# Editing a minibinder for a bAvd-like protein

The target is a bacterial bAvd-like domain-containing protein.

Target sequence: MQNFTPPPRAPAVLVKARESYSLWFKIIADFPKIYRQNLGGKIEGYFLELLENIFVSLYLSGDQKLRRLVICISKLDGVKFFLQLAWENKCIPNEKYTALSAHLDEVGRMLGGWKKGLEAKTPPRQPRGETLSCGATKRRL

Starting binder: MSERVEKIFEEFKKAMEEFLEEVDENPEKSKKIWEKYEPIFEELARKAKEEFTEEEKEELVRRLEEDPTVGYFGDLGYEELILQ

Backbone model:
């Protein structure tokens, strides 16, 4: 603990993302062999990129942080998409899929709230390409 | 003793939840919506800074950092404002 650089602000989203990964870690252990390297590996890859980009974003500021948060949301969407595909193909039990999906939804709300707060506080004058399709447009659940 | 910490924490959380709900309804107005809530956040931070002991300030900041809804408040500058 004392050997670490103190965590930057907003550690809750990283904690939740790491908890989500821990659930996934248990799921991949029982993942069907024929899908593990491809579909399971795709989910794993997006998950690790999500974690890495959340971590990096803690150390950025200004437009660089906003850009990185967009990447975080994109990686989260990738995890959700392939996770749902795995569930539809019976790779994940319903209970575990439901639990992990709920965690990922919360991570999404945290990332979205973080991005929204930074956008509102920082007055950029640039085009808003991402606002036209901001995160699964109209997904308010 | 920590009752006033709990009260201020809940006020921060409620205001942030309202901000996020309003932004979800009108994303293009996020800056204007923030201007509505910014004075509320600043007043709550100032109240904690002026009225809390150092231990209470640290407890409030810890609770804010741990909460899923408001855990990024430090990135918005309010933790420094409270801890002064």
């Amino acid at each position: 603990m004392q050997n670490f650089t103190p965590p930057p602000r907003a550690p809750a989203v990283l904690v939740k993302a790491r908890e989500s990964y821990s659930l996934w870690f248990k799921i991949i252990a029982d993942f069907p062999k024929i899908y593990r390297q491809n579909l399971g590996g795709k989910i794993e890859g997006y998950f690790l990129e999500l974690l890495e980009n959340i971590f990096v974003s803690l150390y950025l500021s200004g437009d660089q942080k906003l850009r990185r948060l967009v990447i975080c949301i994109s990686k989260l969407d990738g995890v959700k998409f392939f996770l749902q595909l795995a569930w539809e193909n019976k790779c994940i039990p319903n209970e575990k899929y439901t639990a992990l999906s709920a965690h990922l939804d919360e991570v999404g709300r945290m990332l979205g709230g973080w991005k929204k707060g930074l956008e509102a506080k920082t007055p950029p004058r640039q085009p808003r390409g991402e606002t036209l399709s901001c995160g699964a447009t109209k997904r308010r659940l | 003793m920590s009752e006033r910490v709990e009260k201020i924490f809940e006020e921060f959380k409620k205001a942030m939840e309202e901000f996020l709900e309003e932004v979800d309804e009108n994303p293009e107005k996020s800056k204007k919506i923030w201007e509505k809530y910014e004075p509320i956040f600043e007043e709550l931070a100032r109240k904690a800074k002026e009225e809390f002991t150092e231990e209470e300030k640290e407890e409030l900041v810890r609770r804010l950092e741990e909460d899923p809804t408001v855990g990024y408040f430090g990135d918005l500058g309010y933790e420094e404002l409270i801890l002064q």

Every structure and every effect on binding described here comes from calculation, not from experiment.

## Helix 4 and the surface around target Trp114

Q: Round 1 makes E25D/S30D/D75L in the binder. Glu25 has no steady partner, Ser30 grazes target Ala120, and Asp75, in helix 4, forms a salt bridge with target Lys65 and a hydrogen bond to Trp114. What happens?

A: Computed binding goes down against the reference, the best design so far, which remains the starting binder. No reliable pose emerges. Leucine can make neither of Asp75's polar bonds, a plausible cost.

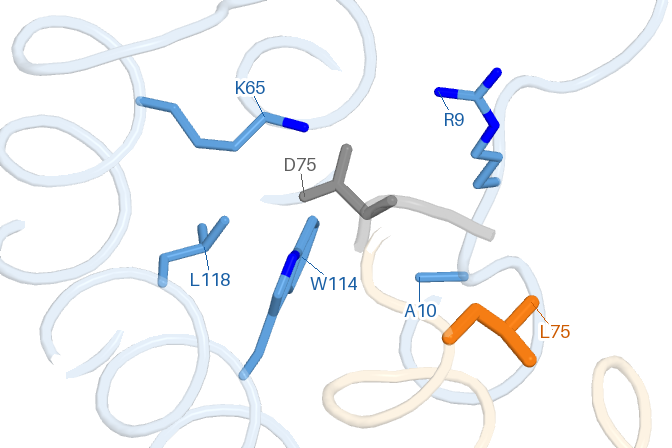
D75L overlaid on the reference pose near target Lys65 and Trp114, with the old side chain gray, the new one orange and target residues blue. Here and below, any dashes link polar atoms that lie close in one sampled model; the text follows the consensus of the predictions, so the two can differ.

Q: What about D75S/L76F/E79I? Beside Asp75's salt bridge, binder Leu76 rests against target Leu118 and hydrogen-bonds through its backbone to Lys121. Binder Glu79 brushes target Arg9.

A: The predicted effect is negative, and the binder's placement is uncertain. Serine is polar but short and uncharged, so the missing salt bridge may again matter.

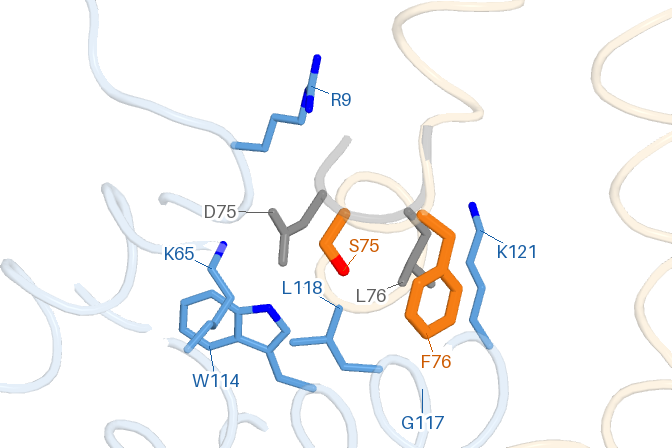
D75S/L76F on the reference pose, near target Lys65, Trp114 and Leu118.

Q: Round 3 tries L20E/E25D/Y72W. Binder Leu20 lies against target Gly113 and Lys116, while binder Tyr72 covers target Gly113 and Trp114 and hydrogen-bonds to the glycine's backbone. How does it fare?

A: The calculation disfavors it and finds no dependable pose. Tryptophan may be too bulky so close to the target helix, or glutamate too polar to replace leucine.

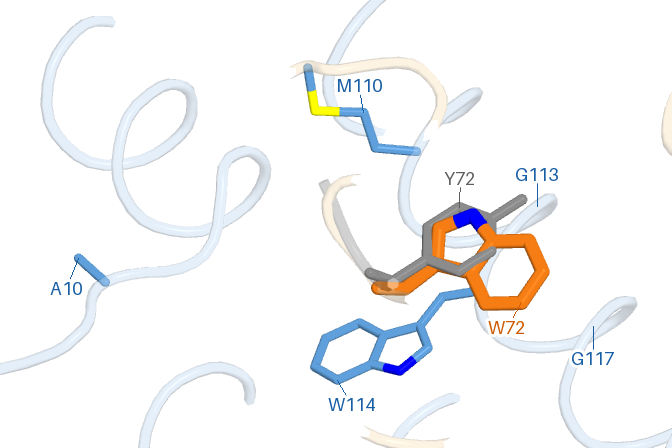
Y72W beside target Gly113 and Trp114.

## The rim and the face of the target helix

Q: In E25D/E28Y/E65I, only Glu65, in binder helix 3, starts with even a faint contact, to target Ala12. What follows?

A: Computed binding is about unchanged, and the reference stays. Ile65 now meets target Arg9, without evident net benefit.

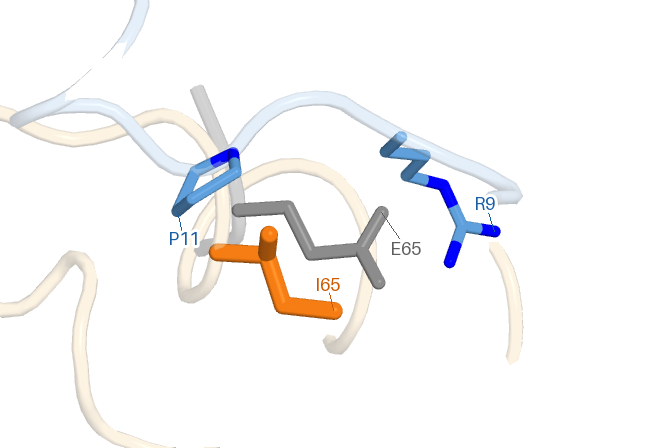
E65I near target Arg9 and Pro11.

Q: Round 5 is S30F/P68D/L76F. The binder's loop residue Pro68 sits against target Glu106 and Met110, Ser30 near target Ala120, and Leu76 on target Leu118. What is the effect?

A: The set is predicted to diminish binding, leaving contacts unresolved. Asp68 could repel target Glu106, and either phenylalanine might crowd its site.

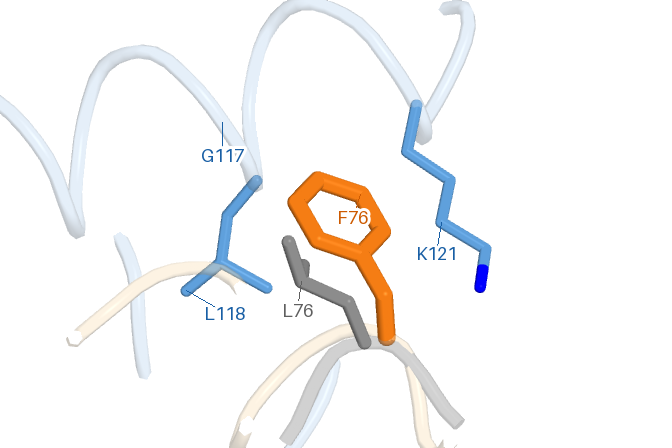
L76F on the reference pose, near target Gly117, Leu118 and Lys121.

Q: How does F19W/S30R/F73M do? Phe19, in binder helix 1, covers target Gly117 and Ala120. Ser30 skims that alanine, and binder Phe73 has no lasting contact.

A: Computed binding goes down, with no trustworthy pose. Tryptophan may overfill the space above those small residues, or Arg30 may be repelled by target Lys116.

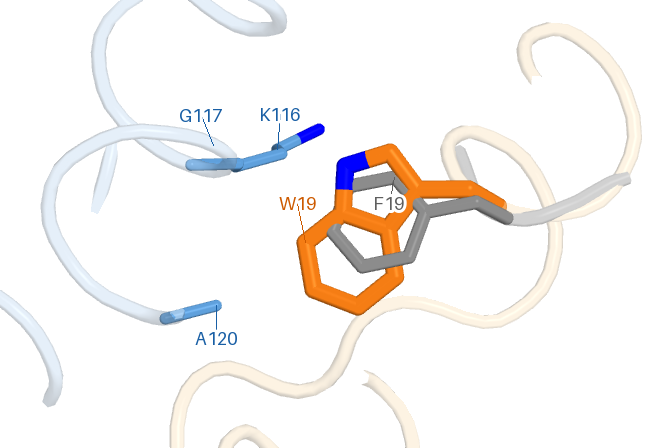
F19W on the reference pose, near target Gly117 and Ala120.

Q: Round 7 brings D67V/Y72Q/E80Y. Binder Asp67 grazes target Ala12, Tyr72 lies over target Gly113 and Trp114, and Glu80 lacks a steady partner. What results?

A: The predicted effect is negative, and the pose is unclear. Glycine leaves the target helix exposed to a flat ring, which glutamine probably cannot replace.

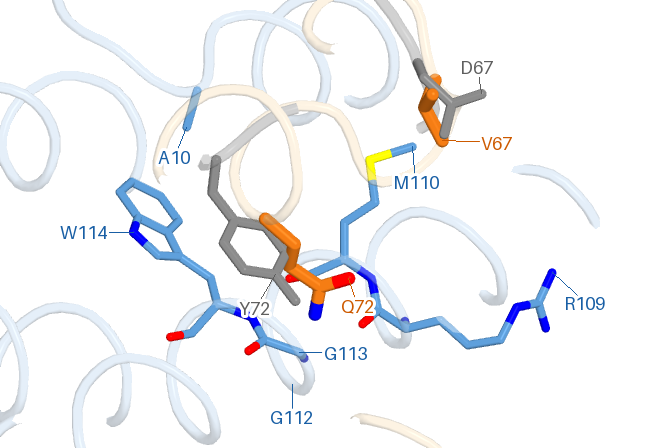
Y72Q/D67V on the reference pose, near target Ala10, Gly113 and Trp114.

Q: And E25D/S30I/E66Y? Binder Glu25 makes no steady contact, while Ser30, in helix 2, and Glu66, in helix 3, only brush target Ala120 and Ala12, respectively.

A: These edits are predicted to boost binding, and all enter the reference. Ile30 nestles against target Lys116 and Ala120, and binder Leu76 gains target Gly117. Tyr66 makes only glancing contact, and Asp25 nothing steady. Isoleucine is the likeliest contributor, since it suits alanine's methyl group and lysine's hydrocarbon stem, but its effect is not isolated.

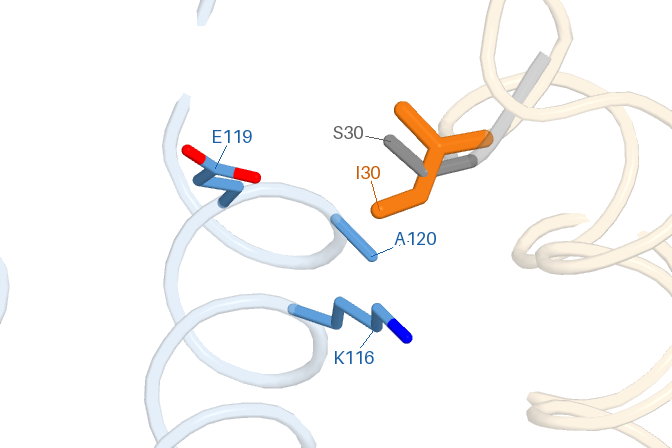
S30I beside target Lys116, Glu119 and Ala120.

## Helix 4 and its neighboring loop

Q: Round 9 makes F19A/Y72E/L76P. Binder Phe19 touches target Ala120, Tyr72 covers target Gly113 and Trp114, and Leu76 spans target Gly117, Leu118 and Lys121. What happens?

A: Computed binding goes down sharply, and no convincing pose remains. Three packing side chains disappear together, and proline may also distort helix 4.

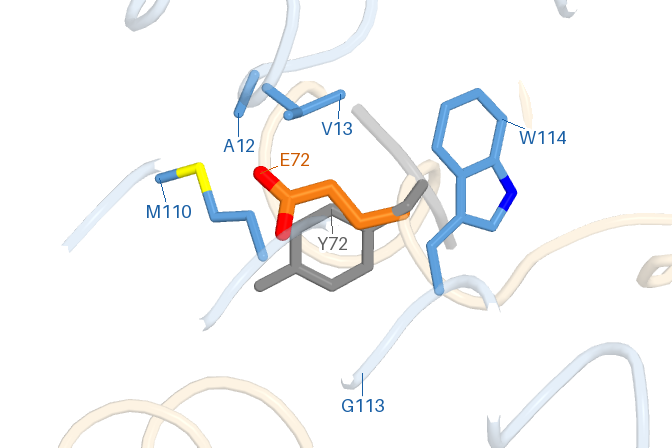
Y72E near target Met110, Gly113 and Trp114.

Q: What of E65K/L76K/Y78E? Binder Leu76 sits on target Leu118 and its neighbors, whereas Glu65 only skims target Pro11 and Ala12, and Tyr78 target Lys121.

A: The calculation strongly disfavors it and cannot place the binder reliably. Lys76 would bring positive charge to a nonpolar patch beside target Lys121, a likely penalty.

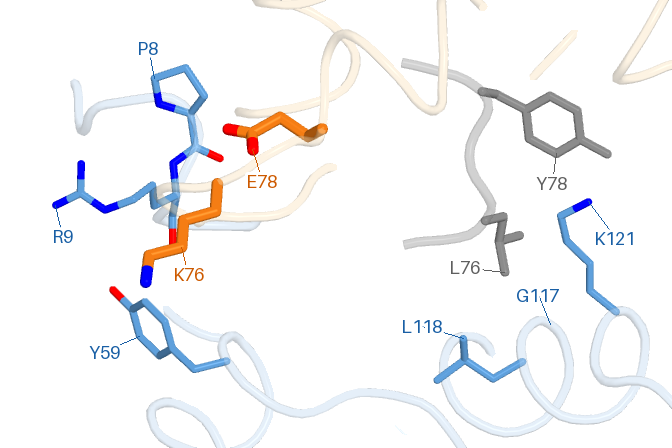
L76K/Y78E on the reference pose, near target Leu118 and Lys121.

Q: Round 11 tries E65R/P68N/Y72F. Binder Glu65 grazes target Pro11 and Ala12, Pro68 touches target Met110, and Tyr72 hydrogen-bonds to target Gly113. How does it fare?

A: Computed binding goes up, making this the reference. Asn68 keeps target Met110 and adds a hydrogen bond to Glu106. Binder Arg65 and Tyr66 both lean on target Pro11, and Phe72 covers target Gly113, Trp114 and Gly117. The tyrosine's hydrogen bond is gone, as is the one from Leu76's backbone. This suggests that position 72 needs its ring more than its hydroxyl, and that a neutral amide suits the acidic target Glu106, though no single edit can take the credit.

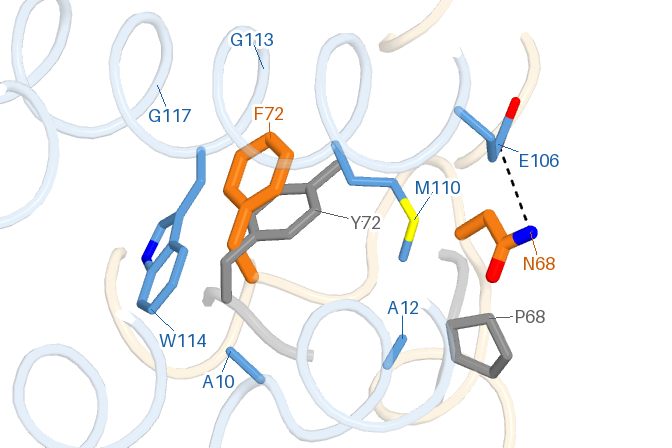
Y72F/P68N near target Glu106, Met110, Gly113 and Trp114.

Q: What does F19Y/D24E/Y66M do? Binder Phe19 rests on target Ala120, Asp24 forms a salt bridge with target Lys116, and Tyr66 meets target Pro11.

A: The predicted effect is strongly negative, with no clear pose to explain it. Perhaps the added hydroxyl is buried without a partner, the longer acid misaligns the salt bridge, or methionine fits proline less well than a ring does.

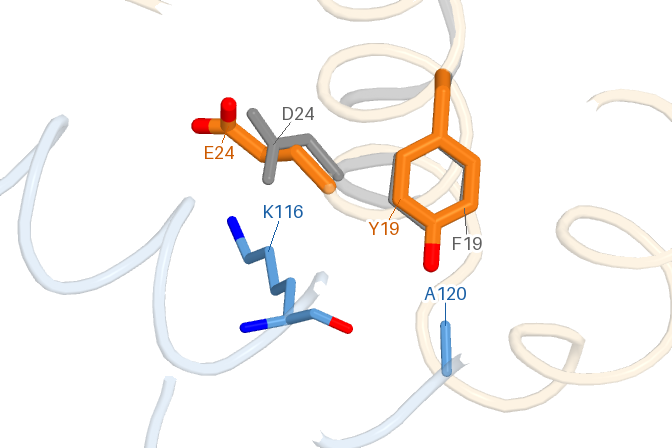
F19Y/D24E on the reference pose, near target Lys116 and Ala120.

Q: Round 13 is N68H/G71L/Y78D. Binder Asn68 bonds to target Glu106, Gly71 lies lightly against target Arg9 and Ala10, and Tyr78 brushes target Lys121. What follows?

A: The set is predicted to diminish binding greatly, and its contacts are uncertain. Leucine may not fit where glycine sits, and histidine may miss asparagine's hydrogen bond.

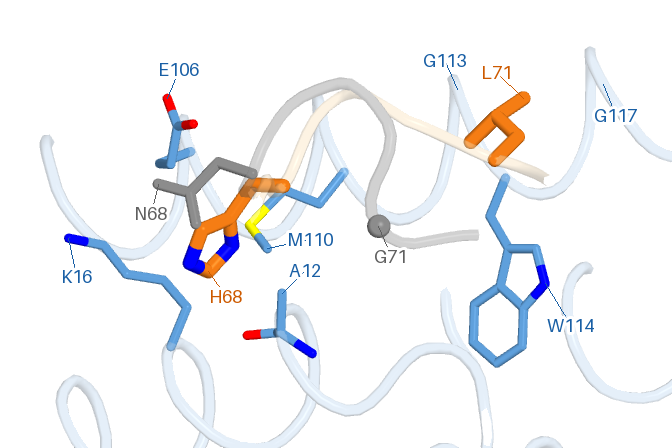
N68H/G71L on the reference pose, near target Ala12, Glu106 and Met110.

## Helix 2 and the target's proline-rich loops

Q: How about D24E/W34Q/F72W? Binder Asp24 pairs with target Lys116, Trp34 covers target Ala120 and Lys121, and Phe72 lies across target Gly113, Trp114 and Gly117.

A: Computed binding goes down steeply, without a credible pose. Glutamine gives up a broad packing surface. D24E and Trp72 each recur from an earlier disfavored set, which casts suspicion on both without isolating either.

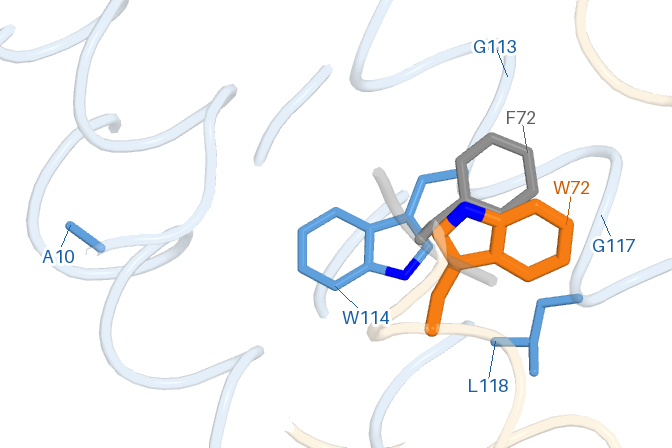
F72W near target Gly113, Trp114 and Gly117.

Q: Round 15 makes K31R/F73M/Y78F. Binder Lys31 touches target Ala120 and hydrogen-bonds to the backbones of Glu119 and Thr122. Binder Phe73 has no steady partner, and Tyr78 grazes target Lys121. What results?

A: The calculation favors it, and all three edits join the reference. Arg31 keeps the lysine's contacts and adds target Pro123 and Pro124, while Met73 and Phe78 make no lasting contact. Elsewhere, binder Arg65 reaches target Pro7, Leu76 regains its backbone bond to target Lys121, and Trp34 loses that lysine. Arginine's flat, hydrogen-donating tip plausibly helps by capping the target helix while lying against the following loop.

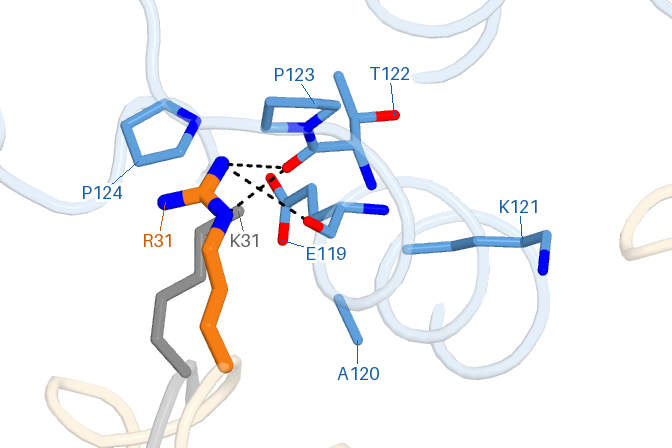
K31R beside target Glu119, Thr122, Pro123 and Pro124.

Q: And I30V/R31H/G74Y? Binder Ile30 touches target Lys116 and Ala120, Arg31 bonds to target Glu119 and Thr122, and Gly74's backbone bonds to target Arg9.

A: The predicted effect is strongly negative. Val30 loses target Lys116, and His31 loses the bond to target Glu119. Tyr74 trades the bond to target Arg9 for contact with Pro8, and binder Arg65 leaves target Pro7. The shorter side chains at 30 and 31 probably lack the necessary reach.

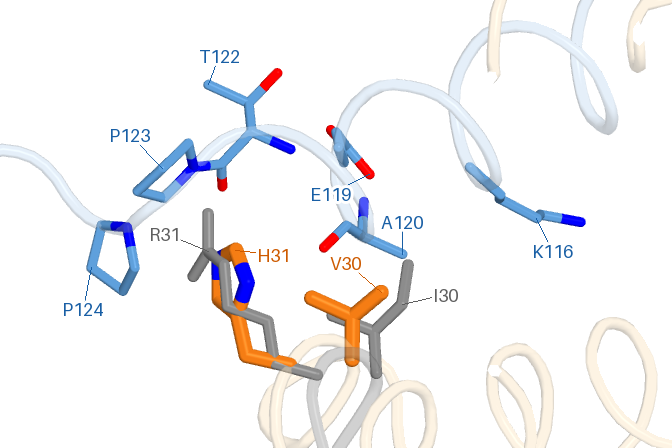
R31H/I30V near target Lys116, Glu119, Ala120 and Thr122.

## The whole interface

The best design comes from round 15 and carries E25D/S30I/K31R/E65R/E66Y/P68N/Y72F/F73M/Y78F. Its modelled interface is confident, and its predicted binding is far better than the starting binder's.

Final binder: MSERVEKIFEEFKKAMEEFLEEVDDNPEKIRKIWEKYEPIFEELARKAKEEFTEEEKEELVRRLRYDNTVGFMGDLGFEELILQ

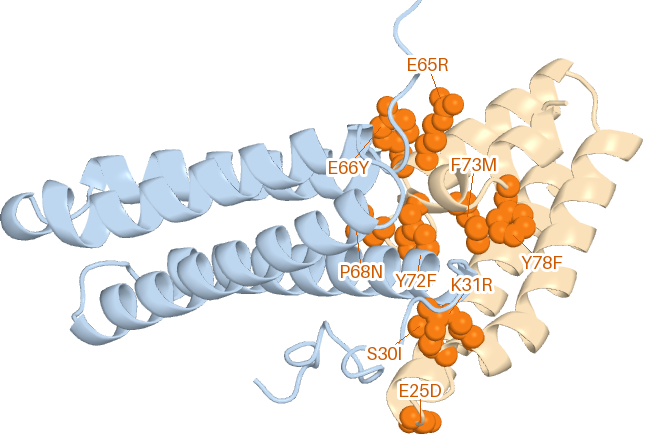
The final complex, with the target pale blue, the binder pale orange and side chains that differ from the start as orange spheres.

The predictions favor nonpolar side chains fitted closely to the target helix around Gly113, Gly117 and Ala120. Binder Phe19, Leu20, Val23, Ile30, Trp34, Phe72 and Leu76 supply them.

Around that patch, they favor polar groups of the right length. Binder Asp24, Glu38 and Asp75 pair with target Lys116, Lys121 and Lys65, respectively. Asn68 bonds to target Glu106, and Arg31 to the backbone at the target helix's end. Along the target's Pro7 to Pro11 stretch, binder Arg65 and Tyr66 provide packing, while Gly71 and Gly74 offer backbone hydrogen bonds.

Because the edits come in groups, the warnings are inferences. In the binder, the predictions argue against removing Asp75's charge, lengthening Asp24, shortening Ile30 or Arg31, replacing Phe19 or Leu76, enlarging Gly71 or Gly74, and putting tryptophan or a nonaromatic polar residue at 72.